# Designing an antibody against a phosphopantetheine-binding protein

A lone arginine stands among the acidic and hydrophobic residues of this mostly helical site on a phosphopantetheine-binding protein from Actinomycetes.

Target sequence: MSVDVFAFLVDALKSMNYDTSSVTRETALGANGLELESLAVAEVSIQVEDAYGVRFDEDEAERLAMMTVGDLADEITARMGQK

Starting antibody Fv: VH: EVQLVESGGGLVQPGGSLRLSCAASGFIFIIHEMNWVRQAPGKGLEWVGEIERRSRTYTTHYAESVKGRFTISRDDSKNSLYLQMNSLKTEDTAVYYCARGKIRALFIPPEFLSSAPWGQGTTVTVSS VL: DIVMTQTPLSLSVTPGQPASISCKSSQSLLSKYGYNKLNWVLQKPGQSPQRLIYEASRRDSGVPDRFSGSGSGTDFTLKISRVEAEDVGVYYCMQSLEPWTFGQGTKLEIK

Predicted complex (target, then binder):
Amino acid sequence: MSVDVFAFLVDALKSMNYDTSSVTRETALGANGLELESLAVAEVSIQVEDAYGVRFDEDEAERLAMMTVGDLADEITARMGQK
Amino acid sequence: EVQLVESGGGLVQPGGSLRLSCAASGFIFIIHEMNWVRQAPGKGLEWVGEIERRSRTYTTHYAESVKGRFTISRDDSKNSLYLQMNSLKTEDTAVYYCARGKIRALFIPPEFLSSAPWGQGTTVTVSS
Amino acid sequence: DIVMTQTPLSLSVTPGQPASISCKSSQSLLSKYGYNKLNWVLQKPGQSPQRLIYEASRRDSGVPDRFSGSGSGTDFTLKISRVEAEDVGVYYCMQSLEPWTFGQGTKLEIK
Repeated sequence: MSVDVFAFLVDALKSMNYDTSSVTRETALGANGLELESLAVAEVSIQVEDAYGVRFDEDEAERLAMMTVGDLADEITARMGQK
Repeated sequence: EVQLVESGGGLVQPGGSLRLSCAASGFIFIIHEMNWVRQAPGKGLEWVGEIERRSRTYTTHYAESVKGRFTISRDDSKNSLYLQMNSLKTEDTAVYYCARGKIRALFIPPEFLSSAPWGQGTTVTVSS
Repeated sequence: DIVMTQTPLSLSVTPGQPASISCKSSQSLLSKYGYNKLNWVLQKPGQSPQRLIYEASRRDSGVPDRFSGSGSGTDFTLKISRVEAEDVGVYYCMQSLEPWTFGQGTKLEIK
């Protein structure tokens, strides 16, 4: 059964009181999009690790900062099989 | 603004125990791995161990010289890092520093990478 | 463990002159994402360590541009274009690809 990582990310943002009504797969994570507060970044990262066992390295920071929510969901999905 | 403050150092006899603390402020503690590093008098820097960022498991790693005797823990609700030192030896005499390690987050503002604070250190003396 | 070897172990420099410190690692510090996990740390007399350079060549915030790092893989260099009195101290290279290991240190003194 497939896990909908995009829906998980939207739910995580919603649980932190972000307005997700306009969030799509094309929504940017960084300055030109959601512009998440540092605490939200930390909490989403922890929720992803807890749910999927996926961790990102600090060397990926620049690449990840350029992603959309959809790109991030695809990246998490791809890594779930690698462990 | 970003600060790490070590405490708990002191004089202890061989075989004794001591618990060091590191209080963090001015940054998001829960996304950082944290490290302990020590420096014996007149010597260079030696890595002691690390603990992963906030997680269910809090995986730790230790230098061979301290493995089995030292335990690293953290309390993310208090932004605090700890080093429990048991079975102390005279060669454990050093200034102990806590230092912020790599960031573990899904996306990281670039400015988070350009700062790597160390604490001021706390001195542990193990006298025979 | 990744062994870090620094040369020279001490360096005496006339103010205003350049200085250069070499660091060699026993294995490549290049991460799978293409970043060299080599750091330069300065410990001034009576002070705690402070990082100067990360990823081999990137300066930390507030570090003067007279400090520059270069190199890749196993061979790295820290250069100070014009040494100033406040630059005295011990310089360590440190790898952060794995659990941290440090070079022996290079003591910089003013002549």

Every complex here is a computed model, so every binding outcome is a prediction rather than a measurement. H: and L: mark the binder's heavy and light chains, and unprefixed residues are the target's. Numbering is sequential along each chain. Each design modifies the template, the best design so far.

## Design 1

What follows from changing R to Y at position H:104 and F to V at H:112?

Predicted binding is about the same, and the template stays. H:Y104 hydrogen-bonds to R55 and rests against D57, where arginine only grazed the target. However, H:V112 loses touch with S38, and salt bridges to R55 and E43 disappear, possibly cancelling the gain.

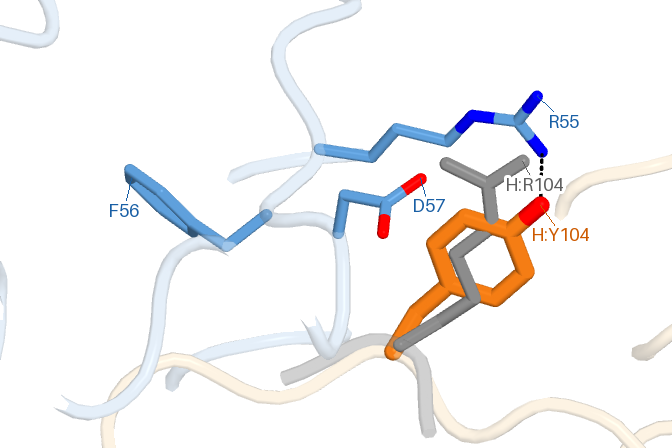
R (gray) to Y (orange) at H:104, with target residues R55, F56 and D57 in blue. These views use one predicted model apiece and draw its polar contacts as dashes; a bond that most other predictions lack is treated as absent in the text.

## Design 2

What about F to Y at position H:107, Y to T at L:33 and Y to F at L:35?

This is a far poorer predicted binder, with no reliable placement on the target. In the template, H:F107 lies among L29, L36, V41 and L64, while the light-chain tyrosines hydrogen-bond to E60 and E62. Burying a hydroxyl or losing those bonds could be costly.

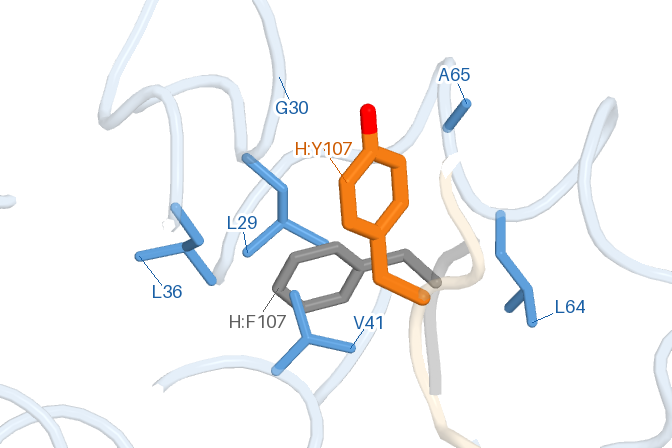
F to Y at H:107, near L29, L36, V41 and L64.

## Design 3

How do R to S at position H:53, L to G at H:106 and F to Y at H:107 fare?

The predicted effect is strongly negative, and the complex is uncertain. Serine cannot keep H:R53's salt bridge to E49, and glycine has no side chain to fill H:L106's pocket among V44, V48, F56 and L72.

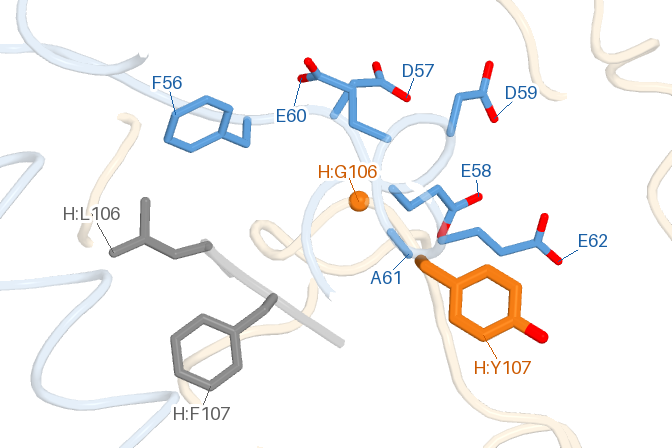
F to Y at H:107 and L to G at H:106, overlaid on the template's pose, with F56 through E62.

## Design 4

What happens with K to S at position H:102 and L to A at H:106?

The design is a much poorer predicted binder and cannot be placed dependably. It removes the charge paired with D57 and shrinks the pocket-filling leucine; either may explain the loss.

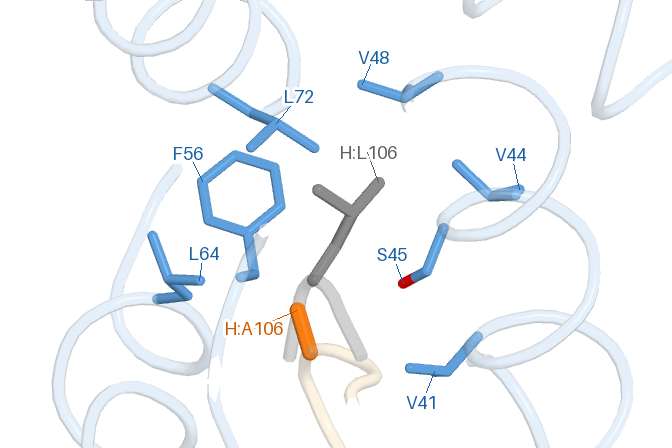
L to A at H:106, near V44, V48, F56 and L72.

## Design 5

What comes of R to Y at position H:104, A to M at H:105 and Y to V at L:35?

This is a better predicted binder and becomes the template. Both heavy-chain positions previously skimmed the surface; now H:Y104 lies against R55 and F56, and H:M105 covers S38, V41 and A42. That packing plausibly outweighs the E62 hydrogen bond lost at L:35, which still touches D59.

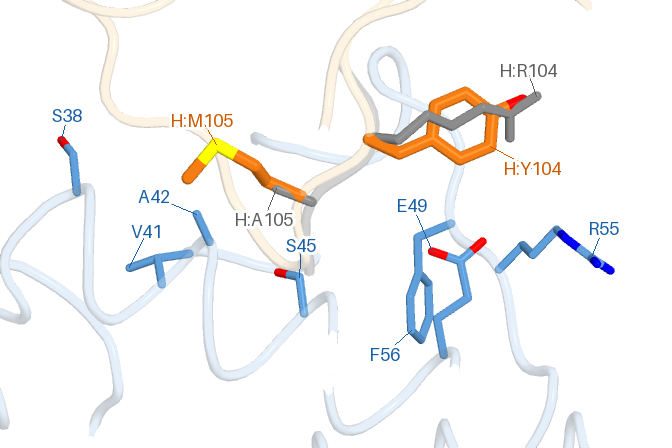
R to Y at H:104 and A to M at H:105, near S38, V41, A42, R55 and F56.

## Design 6

How about I to V at position H:28, I to H at H:103 and Y to R at L:33?

The predicted effect is sharply negative. In the template, these positions meet L39 and A42, E58, and the D57, D59 and E60 patch, respectively. Arginine might seem suited to those acids, but without a trustworthy complex the cause stays unclear.

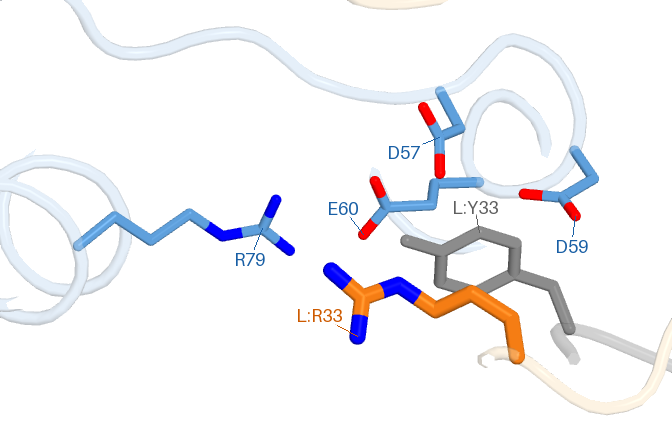
Y to R at L:33, near D57, D59 and E60.

## Design 7

What do I to V at position H:108 and K to R at L:37 do?

They give a poorer predicted binder. H:V108 still meets E58 and A61, and L:R37 keeps the salt bridges to E58 and D59. Packing slips between L:37 and D59 and between H:L106 and S45, but the contacts offer no clear cause.

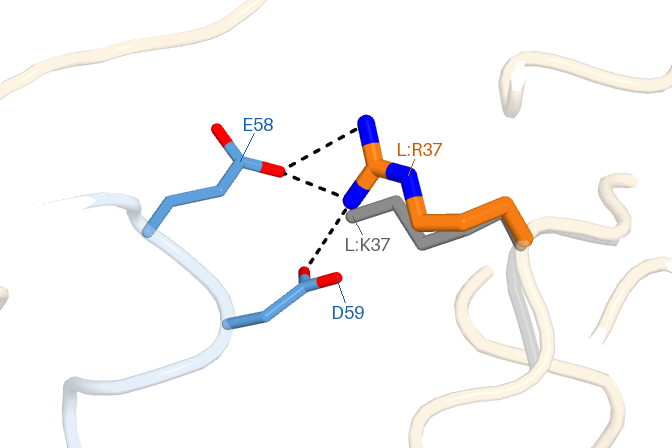
K to R at L:37, beside E58 and D59.

## Design 8

What results from I to M at position H:28, Y to N at H:104 and V to E at L:35?

A far poorer predicted binder results, with its position unresolved. Asparagine lacks the ring that lay against R55 and F56, and glutamate may be repelled by D59. Methionine could also fit L39 and A42 differently.

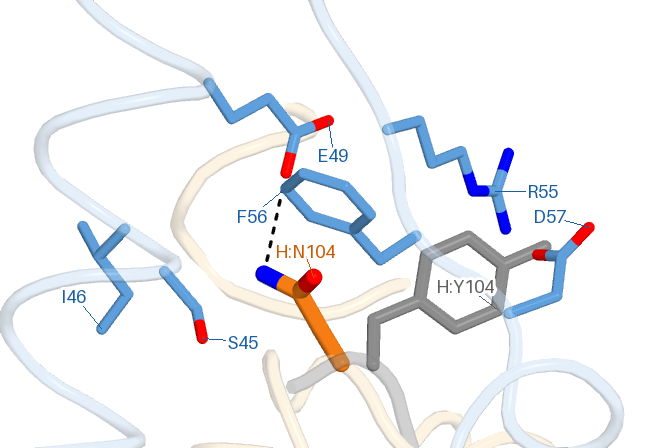
Y to N at H:104, near R55, F56 and D57.

## Design 9

How do K to N at position H:102, Y to I at H:104 and P to G at H:109 perform?

Their predicted effect is strongly negative, and no dependable complex emerges. The charge facing D57 and the ring facing R55 are both removed. H:P109 only brushes S38, but glycine may loosen its loop.

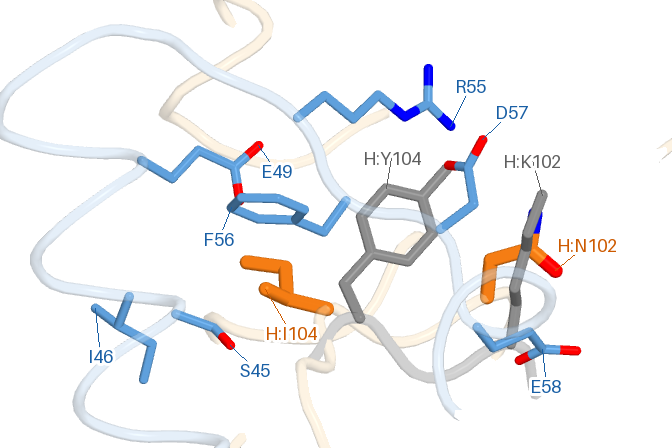
Y to I at H:104 and K to N at H:102, near R55, F56, D57 and E58.

## Design 10

What about S to D at position H:55 and I to M at H:103?

The predicted effect is roughly neutral, so neither is kept. H:D55 gives up serine's hydrogen bond to E49, as might be expected between acids. H:M103 still bonds to E58 through its backbone, which may explain why methionine is tolerated.

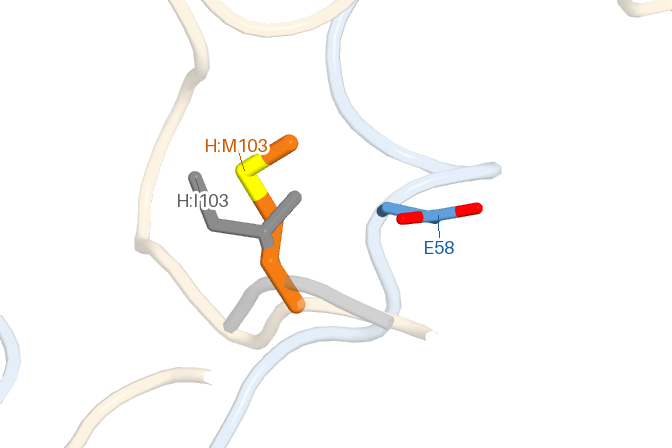
I to M at H:103, beside E58.

## Design 11

What follows from I to V at position H:31 and S to A at H:55?

This is a far better predicted binder, and both changes enter the template. H:V31 still touches A42 and I46, while H:A55 stays against E49 without serine's hydrogen bond. H:I28 gains S38 and H:L113 gains E58, suggesting closer seating, though the contacts hardly explain so large a gain.

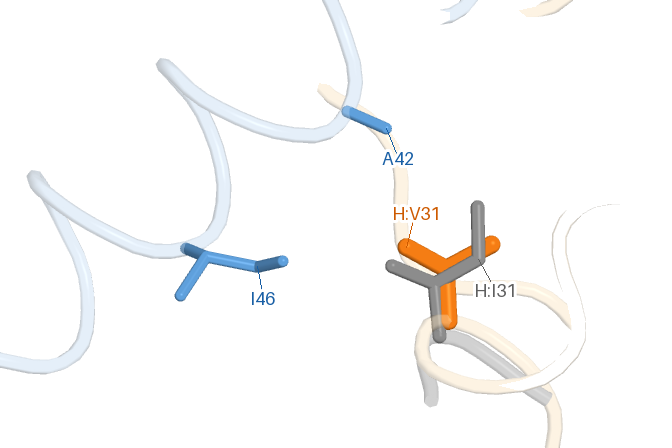
I to V at H:31, beside A42 and I46.

## Design 12

What happens with M to L at position H:105, F to L at H:112 and L to T at H:113?

The predicted effect is large and negative. H:L105 keeps V41 and A42 but misses S38, and H:T113 loses E58, while H:L112 still touches S38. Shorter side chains may leave the surface less well covered.

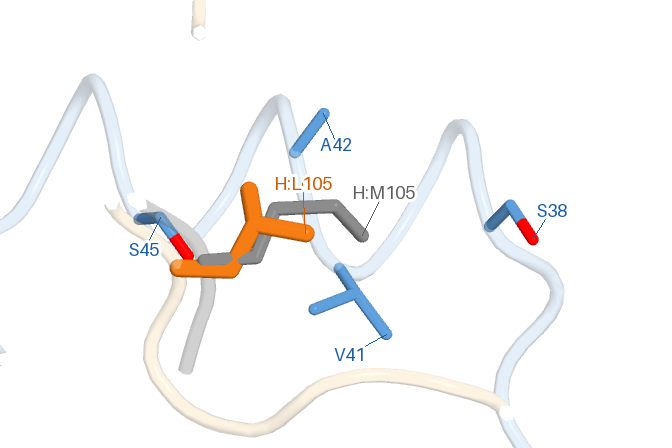
M to L at H:105, near S38, V41, A42 and S45.

## Design 13

How do R to G at position H:56, I to V at H:108 and K to R at L:37 fare?

Predicted binding is essentially level, and the template stands. Glycine removes a positive charge beside R55 and bonds to D50 through its backbone, while H:E52 pairs with R55. L:R37 keeps its salt bridges, but H:V108 loses E58, perhaps offsetting the gains.

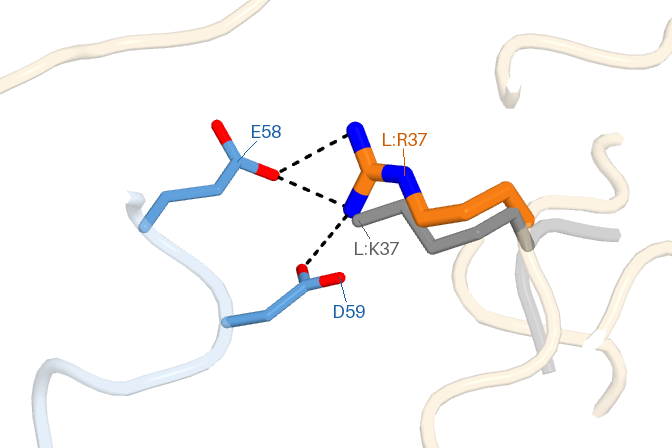
K to R at L:37, with E58 and D59.

## Design 14

What comes of H to S at position H:32, R to G at H:56 and K to R at L:37?

The predicted effect is positive, and this becomes the template. H:G56 again bonds to D50, H:E52 pairs with R55, and H:R53 switches from E49 to D50. Neither residue at H:32 makes steady contact, so the advantage over design 13 may reflect retaining H:I108 or an indirect effect of serine.

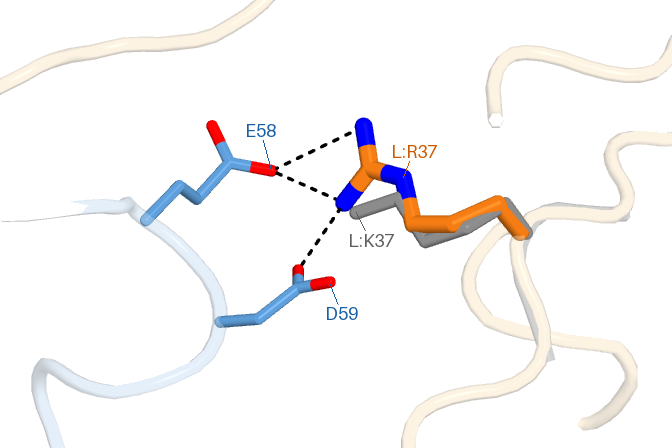
K to R at L:37, near E58 and D59.

## Design 15

What do G to R at position H:56, P to S at H:109 and R to K at L:37 produce?

They produce a poorer predicted binder. H:R56 again crowds R55, and the salt bridges from H:E52 to R55 and H:R53 to D50 vanish. Charge repulsion is a plausible cause, since H:S109 still grazes S38 and L:K37 keeps its acidic partners.

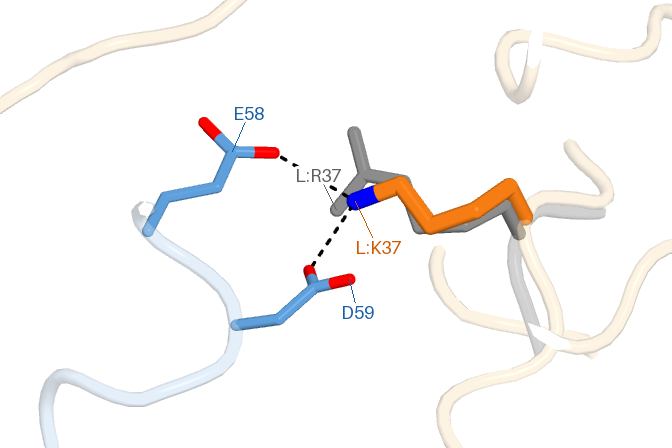
R to K at L:37, beside E58 and D59.

## Design 16

How about R to F at position H:53, M to L at H:105 and R to Y at L:37?

The predicted effect is heavily negative, leaving no credible arrangement to inspect. Neutral rings cannot replace the arginines' salt bridges to D50, E58 and D59, and leucine may again cover less of the helix around S38.

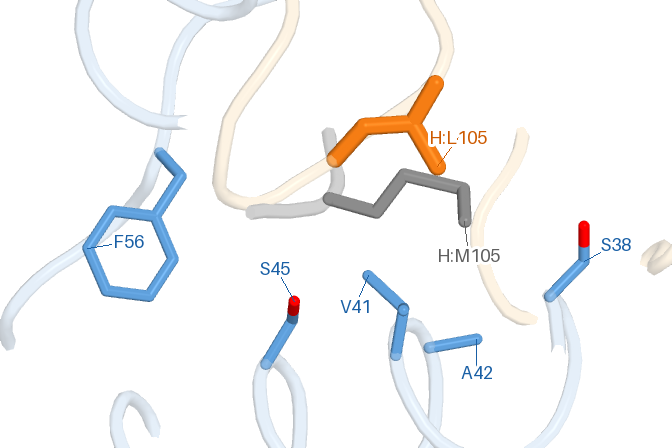
M to L at H:105, overlaid on the template's pose, near S38, V41 and A42.

## Design 17

What results from E to Y at position H:52, R to N at H:53 and L to R at H:113?

This is a much poorer predicted binder. H:Y52 loses the salt bridge to R55, and H:N53 loses the one to D50. H:R113 trades contact with E58 for a salt bridge to E62, apparently too little compensation.

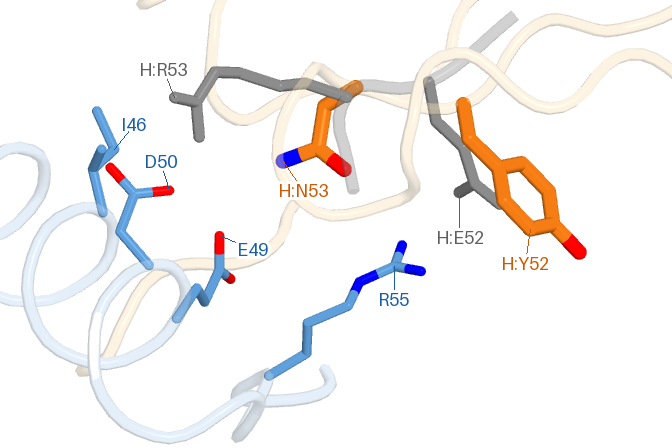
R to N at H:53 and E to Y at H:52, near E49, D50 and R55.

## The resulting antibody

Design 14 is the best overall, a far better predicted binder than the start. It carries the changes from designs 5, 11 and 14.

Final sequence: VH: EVQLVESGGGLVQPGGSLRLSCAASGFIFIVSEMNWVRQAPGKGLEWVGEIERRAGTYTTHYAESVKGRFTISRDDSKNSLYLQMNSLKTEDTAVYYCARGKIYMLFIPPEFLSSAPWGQGTTVTVSS VL: DIVMTQTPLSLSVTPGQPASISCKSSQSLLSKYGVNRLNWVLQKPGQSPQRLIYEASRRDSGVPDRFSGSGSGTDFTLKISRVEAEDVGVYYCMQSLEPWTFGQGTKLEIK

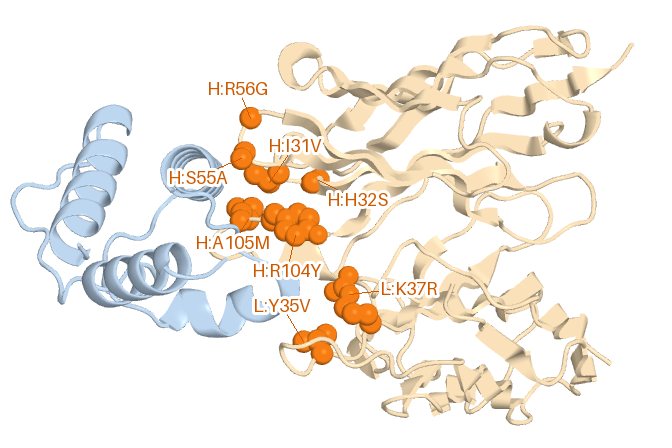
The final complex, with the target pale blue, the binder pale orange and side chains differing from the start as orange spheres.

## What this target wants

The predictions favor a hydrophobic tip on the third heavy-chain loop: H:L106 against F56, L64 and L72, and H:F107 against L29, V41 and A65. Beside them, they favor an aromatic H:Y104 over R55 and a long H:M105 across S38, V41 and A42. Compact H:V31 and H:A55 are favored as a pair.

Around this core, the models favor complementary charges: H:K102 for D57, H:R53 for D50, a basic residue at L:37 for E58 and D59, and H:E52 for R55, with glycine at H:56.

The predictions argue against shrinking H:L106, adding a hydroxyl at H:107, replacing the rings of H:Y104 or L:Y33, removing those charged partners, or putting like charges at H:56 beside R55 or L:35 beside D59. Because the changes come in groups, each single-position preference remains an inference.